Mutations at the interface of a nanobody and a DUF1918 protein

The target is a DUF1918 domain-containing protein from Arthrobacter, with the sequence: MTSQQSALTDFSALERGQQITLRHHTGNQFSGVLEDRADDASVVWIRLDDGAGRRLFHHEDGYVVGG

The starting nanobody, numbered sequentially along its chain, is: QVQLVESGGGLVQAGDSLRLSCAASGRTDSNFIYAWFRQAPGKEREFVAAIWWKYRLTYYADSVRGRFTISKDNAKNTVNLRMNSLKSEDTAIYYCAAVDYYPGIGLEDPDEYDYWGQGTQVTVSS

Backbone model:
Amino acid sequence: MTSQQSALTDFSALERGQQITLRHHTGNQFSGVLEDRADDASVVWIRLDDGAGRRLFHHEDGYVVGG
Amino acid sequence: QVQLVESGGGLVQAGDSLRLSCAASGRTDSNFIYAWFRQAPGKEREFVAAIWWKYRLTYYADSVRGRFTISKDNAKNTVNLRMNSLKSEDTAIYYCAAVDYYPGIGLEDPDEYDYWGQGTQVTVSS
């Protein structure tokens, strides 16, 4: 069964301090704590679990929330 | 390539405000992220604030949030840093930096940035 739903990631439900995983269909994955989110939910800043600092993701980048 | 020139530094008293400007020229791109970093004597460069030009989205170091405002001026092609309630701890050379966005970019890491200005000195006396 295939879905025609948008691939645009919905960041709007994410909260500061939440542990999240972002996964790309190519296999790239980032896990960390959400540090901040733009008011319009278009971007998130994630502090990676490995201590590498904050990383920026846009909801059109193709990363989805979850494992 | 891209040239960045900072201006607006100077000597001010604690509690004062100051406005820095960063003029960008050359092959600028709306997808650039511009940032201010600062370096005090004997310390490493420290992230201050960033703006993603295309979306006008901003981010701040915790130490300056609520006191500093980063903004842009499309007509002048400048990135500005308004610094309010200055403290002696804000004394540093302030650098403008720029990089083309990519997913997962580490905004606070100076090694992520490809273009740098020469810096402008801000000194806050008590």
């Amino acid at each position: 069964m295939t879905s025609q739903q948008s691939a645009l990631t919905d960041f709007s439900a994410l909260e500061r301090g939440q542990q999240i995983t972002l996964r790309h269909h190519t296999g790239n994955q980032f896990s960390g704590v959400l540090e901040d989110r733009a008011d319009d939910a278009s971007v998130v800043w994630i502090r990676l679990d490995d201590g590498a600092g904050r990383r920026l993701f846009h909801h059109e980048d193709g990363y989805v929330v979850g494992g | 390539q891209v040239q960045l020139v900072e201006s607006g530094g100077g000597l001010v008293q604690a509690g004062d405000s100051l406005r820095l400007s960063c003029a960008a020229s050359g092959r600028t791109d709306s997808n650039f992220i511009y940032a201010w970093f600062r370096q005090a004597p004997g310390k490493e460069r420290e992230f201050v604030a960033a703006i993603w030009w295309k979306y006008r989205l901003t981010y701040y170091a915790d130490s300056v949030r609520g006191r500093f405002t980063i903004s842009k001026d499309n007509a002048k092609n400048t990135v500005n840093l308004r610094m309010n309630s200055l403290k002696s701890e804000d004394t540093a050379i302030y650098y403008c930096a720029a990089v083309d966005y990519y997913p997962g970019i580490g905004l606070e890491d100076p090694d992520e940035y490809d273009y740098w200005g020469q810096g402008t000195q801000v000194t806050v006396s008590s």

All structures and effects described here are predictions, with no binding measurements behind them.

The first design combines Y55->L in CDR2 with E108->T in CDR3 and leaves predicted binding about unchanged. Leucine only grazes target H58, against which the tyrosine rests, and threonine gives up the salt bridge to target R54. Neither contact appears essential here, and the starting nanobody remains the baseline.

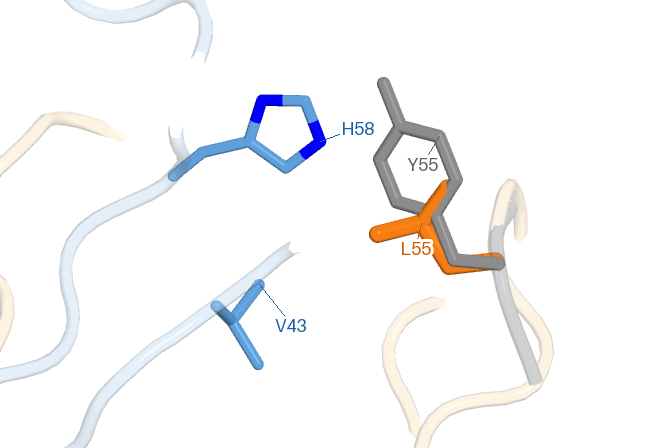
Y55->L beside target V43 and H58, with the old side chain gray, the new one orange and target residues blue. In every panel, a dashed line is a polar contact in that particular model; only those that persist from model to model count as bonds in the text.

W52->Y, Y101->R and G104->L together are predicted to weaken binding severely. In the baseline, W52 lies against target V43, L56 and H58, Y101 hydrogen-bonds to target D61 and the H58 backbone, and G104 bonds through its backbone to target R55 and L56. The design cannot be placed reliably, so the damage cannot be localized.

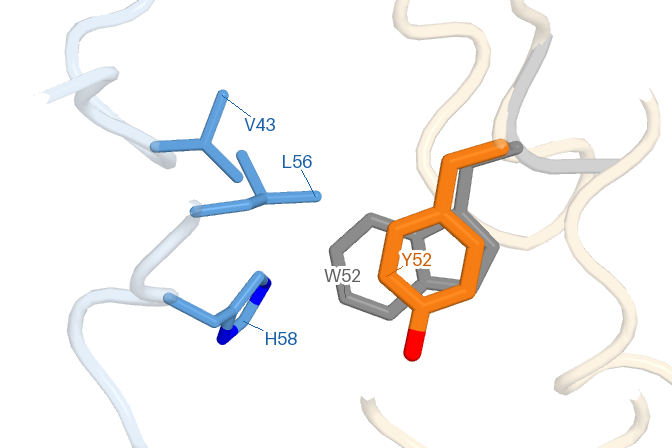
W52->Y, overlaid on the baseline pose, with target V43, L56 and H58.

The design carrying I33->F, W52->H and Y101->F is a far poorer predicted binder, with an uncertain pose. I33, in CDR1, only brushes target L56. Histidine offers less nonpolar surface than tryptophan, and phenylalanine lacks the hydroxyl of Y101, so either could contribute.

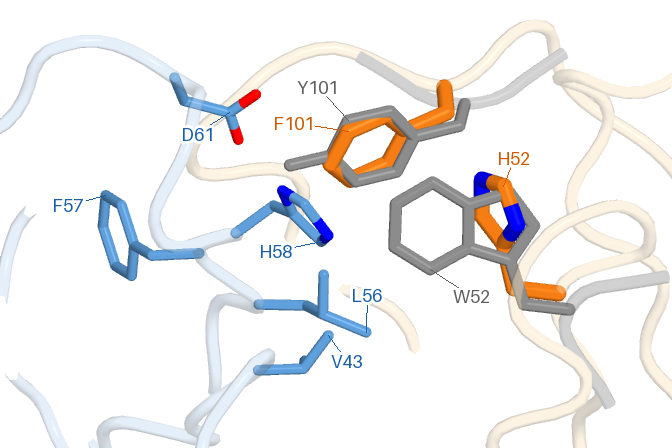
Y101->F and W52->H near target V43, L56, H58 and D61.

Pairing Y55->F with Y101->G is predicted to weaken binding greatly and yields no dependable pose. Since position 55 has already tolerated leucine, suspicion falls on glycine, which leaves no side chain to reach target L56 and D61.

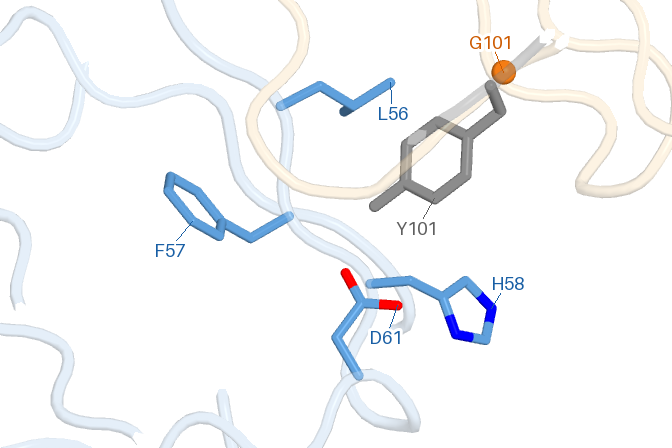
Y101->G, overlaid on the baseline pose, with target L56, H58 and D61.

W52->H with Y102->R gives a poorer predicted binder whose placement is again doubtful. Y102 makes only marginal contact with target L56, whereas W52 covers it along with target V43 and H58. The smaller, more polar ring at 52 is therefore the likelier cause.

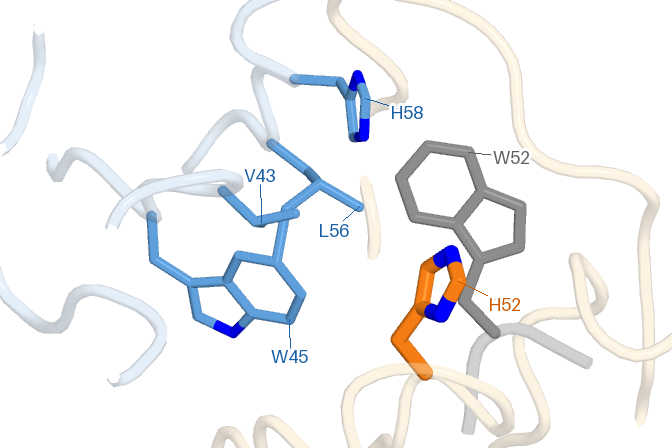
W52->H with target V43, W45, L56 and H58.

Y55->T and G104->Y are together predicted to weaken binding. Threonine loses touch with target H58. The new tyrosine reaches the target's aromatic F30, F57 and Y63 and keeps the backbone bond to target L56, but not that to R55. The ring may be too bulky, although the two mutations are not separated.

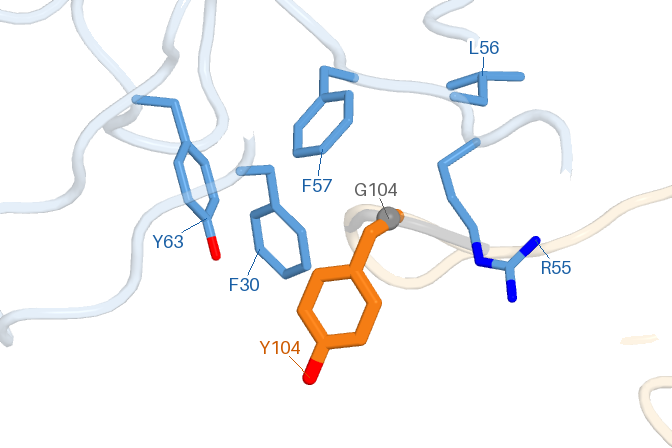
G104->Y among target F30, R55, L56, F57 and Y63.

On its own, G104->P produces a much poorer predicted binder with no trustworthy pose. Proline has no amide hydrogen and restricts backbone geometry, which probably disrupts the hydrogen bonding of CDR3 to the target strand at R55 and L56.

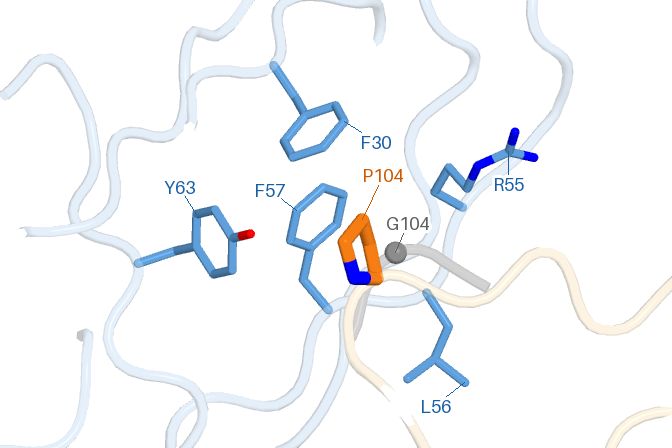
G104->P with target F30, R55, L56, F57 and Y63.

The combination of L57->V, Y59->F and G106->N is predicted to strengthen binding and becomes the baseline. Valine loosens the contact with target V43. Phenylalanine gives up a hydrogen bond to target R54 and lies against the nonpolar target W45 and L56, while asparagine settles against target R55, which glycine scarcely reaches. Binder Y55 also gains a hydrogen bond to target H58. No one mutation can be credited.

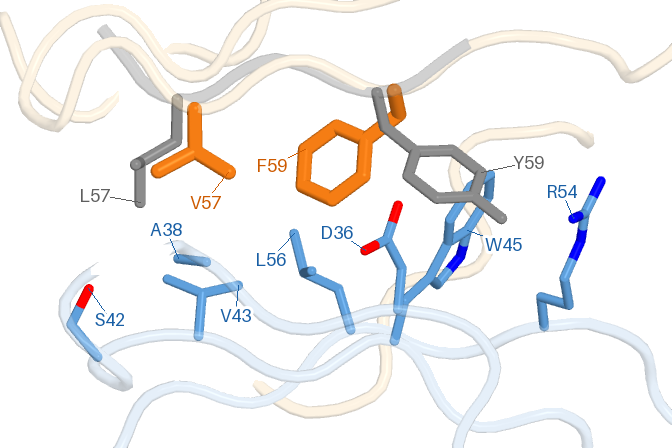
Y59->F and L57->V near target A38, V43, W45, R54 and L56.

Adding Y102->R and G104->A gives a better predicted binder, and both mutations are carried forward. Arginine makes no lasting contact with the target. Alanine keeps the backbone bonds to target R55 and L56 and sets its methyl group against target F30 and F57, apparently adding nonpolar contact without disturbing the loop.

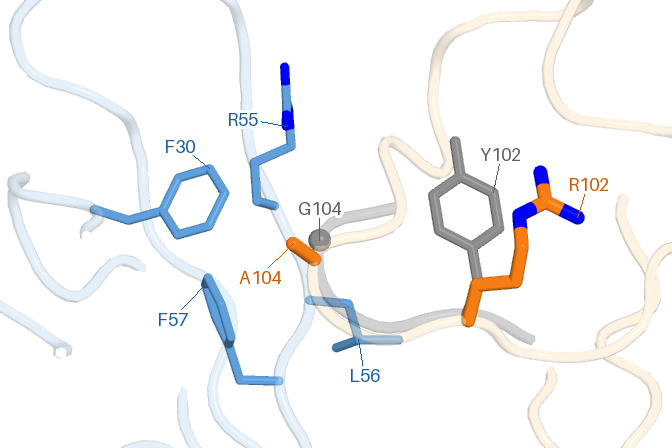
G104->A and Y102->R with target F30, R55, L56 and F57.

With Y55->F, F59->H and Y101->K, the design is a far poorer predicted binder and has no credible pose. The mutations remove the hydroxyl at 55, near target H58, and put a polar ring beside target W45. Lysine could in principle pair with target D61, but is unlikely to reproduce the tyrosine's ring packing and bonds to the target backbone.

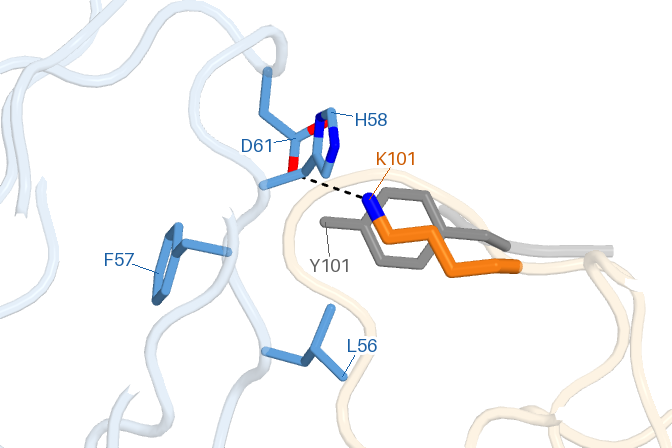
Y101->K with target L56, F57, H58 and D61.

V57->I, F59->A and I105->G are predicted to weaken binding sharply. The isoleucine at 57 reaches target V43, W45 and L56, but alanine retains only the W45 contact, and glycine loses both the packing and the backbone bond of I105 with target L56. These losses plausibly outweigh the added contact.

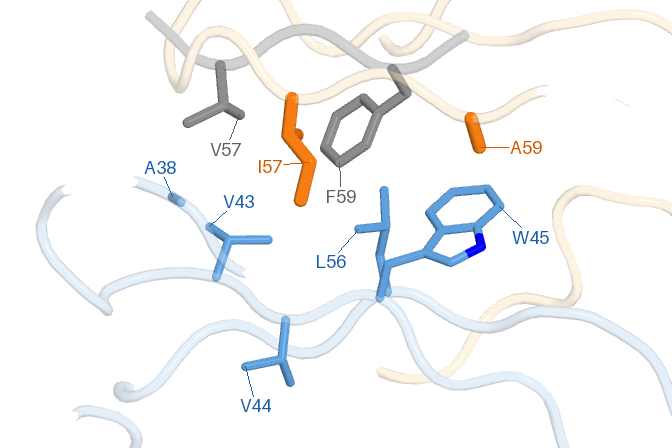
V57->I and F59->A near target A38, V43, W45 and L56.

The reversion A104->G makes a poorer predicted binder. The backbone bonds to target R55 and L56 survive, while the contacts with target F30 and F57 disappear. Because R102 is still present, this design isolates the value of the alanine's methyl group.

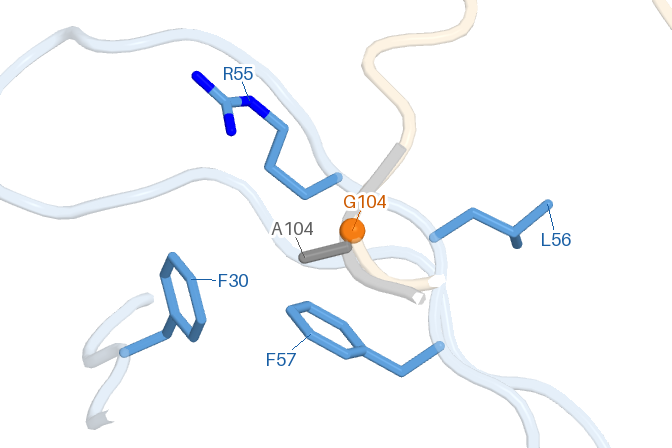
A104->G with target F30, R55, L56 and F57.

Y101->M alone is predicted to weaken binding markedly. Methionine still lies against target L56, but the hydrogen bonds to target D61 and to the backbone of L56 and H58 are gone. Nonpolar bulk seems insufficient here, consistent with the poor showing of every earlier design that replaces this tyrosine.

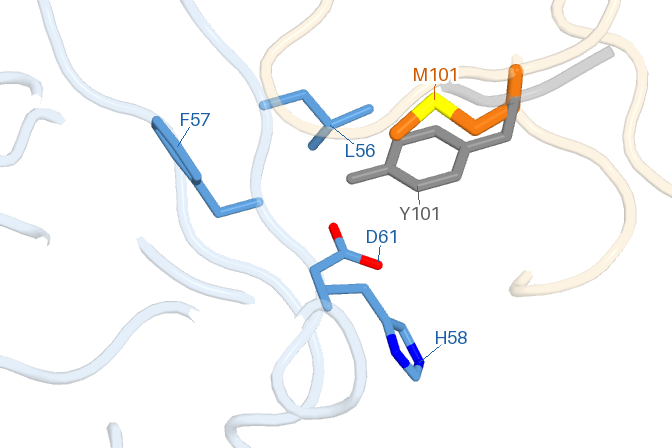
Y101->M with target L56, F57, H58 and D61.

A far poorer predicted binder results from I105->K. Lysine keeps the backbone bond to target L56 but not the side-chain packing, and neighboring binder A104 loses its bond to target R55. A flexible, charged side chain appears ill suited to covering the leucine.

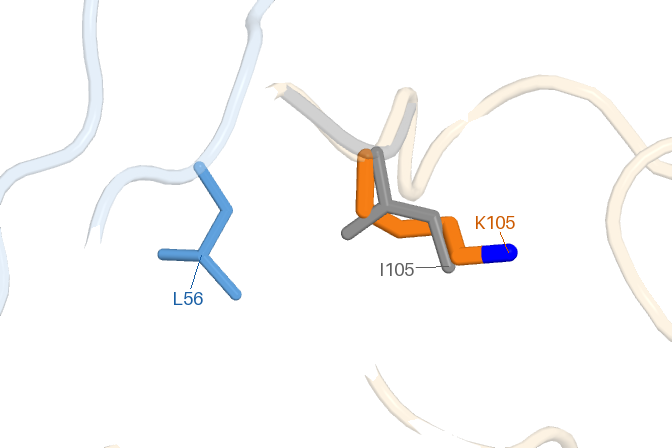
I105->K beside target L56.

P103->L with N106->D is predicted to weaken binding substantially. Leucine touches target D61 as proline does, and aspartate lies against target R54 and R55 without forming a salt bridge. Elsewhere, binder Y55 loses its hydrogen bond to target H58, and binder D62 its salt bridge to target R54. The local contacts explain little, though proline may help hold the shape of CDR3.

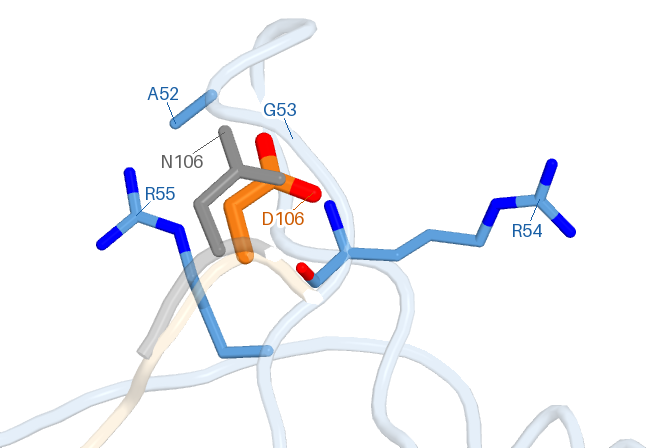
N106->D with target A52, G53, R54 and R55.

V57->N, F59->Q and E108->R make a much poorer predicted binder. The first two place polar amides against the nonpolar target V43 and W45. The third replaces a salt bridge to target R54 with a nearby like charge, and repulsion may cost more than simply losing the bridge does in the first design.

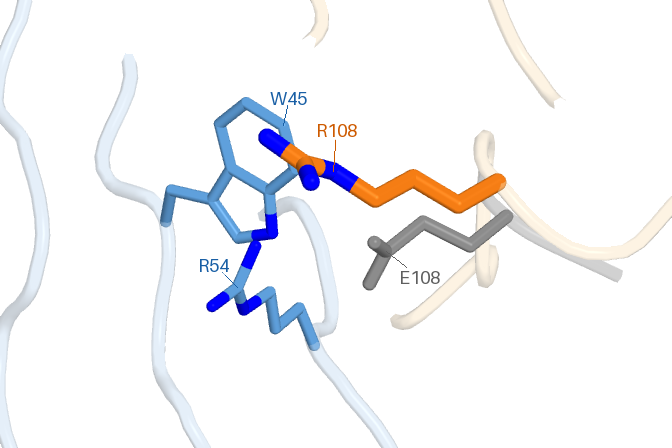
E108->R with target W45 and R54.

Y55->M and E108->D leave predicted binding essentially level, and the baseline stands. Methionine gives up the hydrogen bond to target H58 but packs against it and target V43. The shorter aspartate moves from target W45 to G53 while keeping the salt bridge to target R54, so both positions appear to have some latitude.

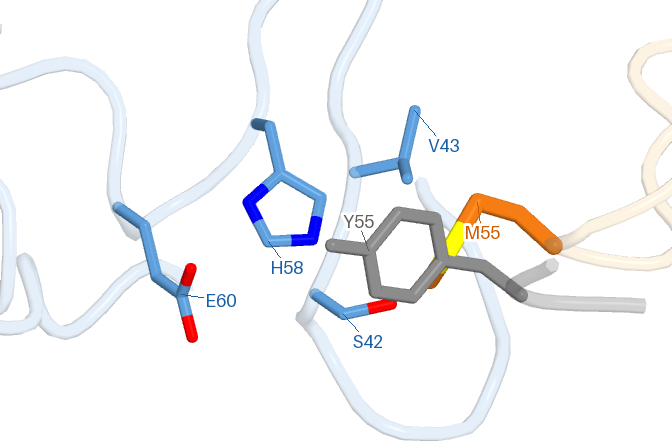
Y55->M with target S42, V43, H58 and E60.

F59->I is predicted to strengthen binding and is retained. Isoleucine stays against target W45 and trades contact with target L56 for R54. Binder V57 now packs against target V43 and W45, and the backbone of framework Y60 bonds to target R54, although binder W52 loses contact with target H58. The smaller, branched side chain may let CDR2 sit closer to the target.

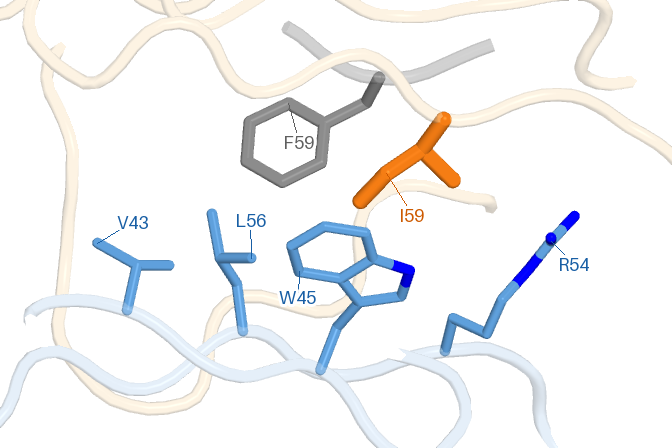
F59->I with target V43, W45, R54 and L56.

This design is the best overall, a far better predicted binder than the starting nanobody, with a confidently modelled interface. It carries L57->V, Y59->I, Y102->R, G104->A and G106->N, and its sequence is: QVQLVESGGGLVQAGDSLRLSCAASGRTDSNFIYAWFRQAPGKEREFVAAIWWKYRVTIYADSVRGRFTISKDNAKNTVNLRMNSLKSEDTAIYYCAAVDYRPAINLEDPDEYDYWGQGTQVTVSS

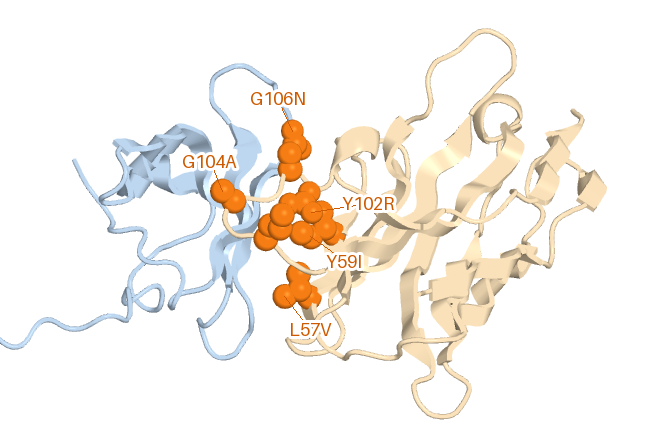
The final complex, with the target pale blue, the binder pale orange and side chains that differ from the start as orange spheres.

Taken together, the predictions favor a binder whose CDR3 backbone, through positions 104, 105 and 107, hydrogen-bonds along the target strand from R54 to L56. They favor tyrosine at 101, bonding to target D61 and the nearby backbone, alanine at 104 against target F30 and F57, and isoleucine at 105 over target L56. In CDR2, nonpolar side chains suit the surface formed by target V43, W45 and L56. Isoleucine is preferred to phenylalanine at 59, while the support for W52 and V57, like that for P103 and N106 in CDR3, comes only from combined mutations.

Positions 55 and 102 are more permissive, and an acid at 108 complements target R54 without appearing indispensable. The predictions argue most directly against replacing Y101, placing proline at 104 or putting lysine at 105. With less certainty, they also disfavor bulky residues at 104, polar residues at 52, 57 and 59, and a positive charge at 108 facing target R54.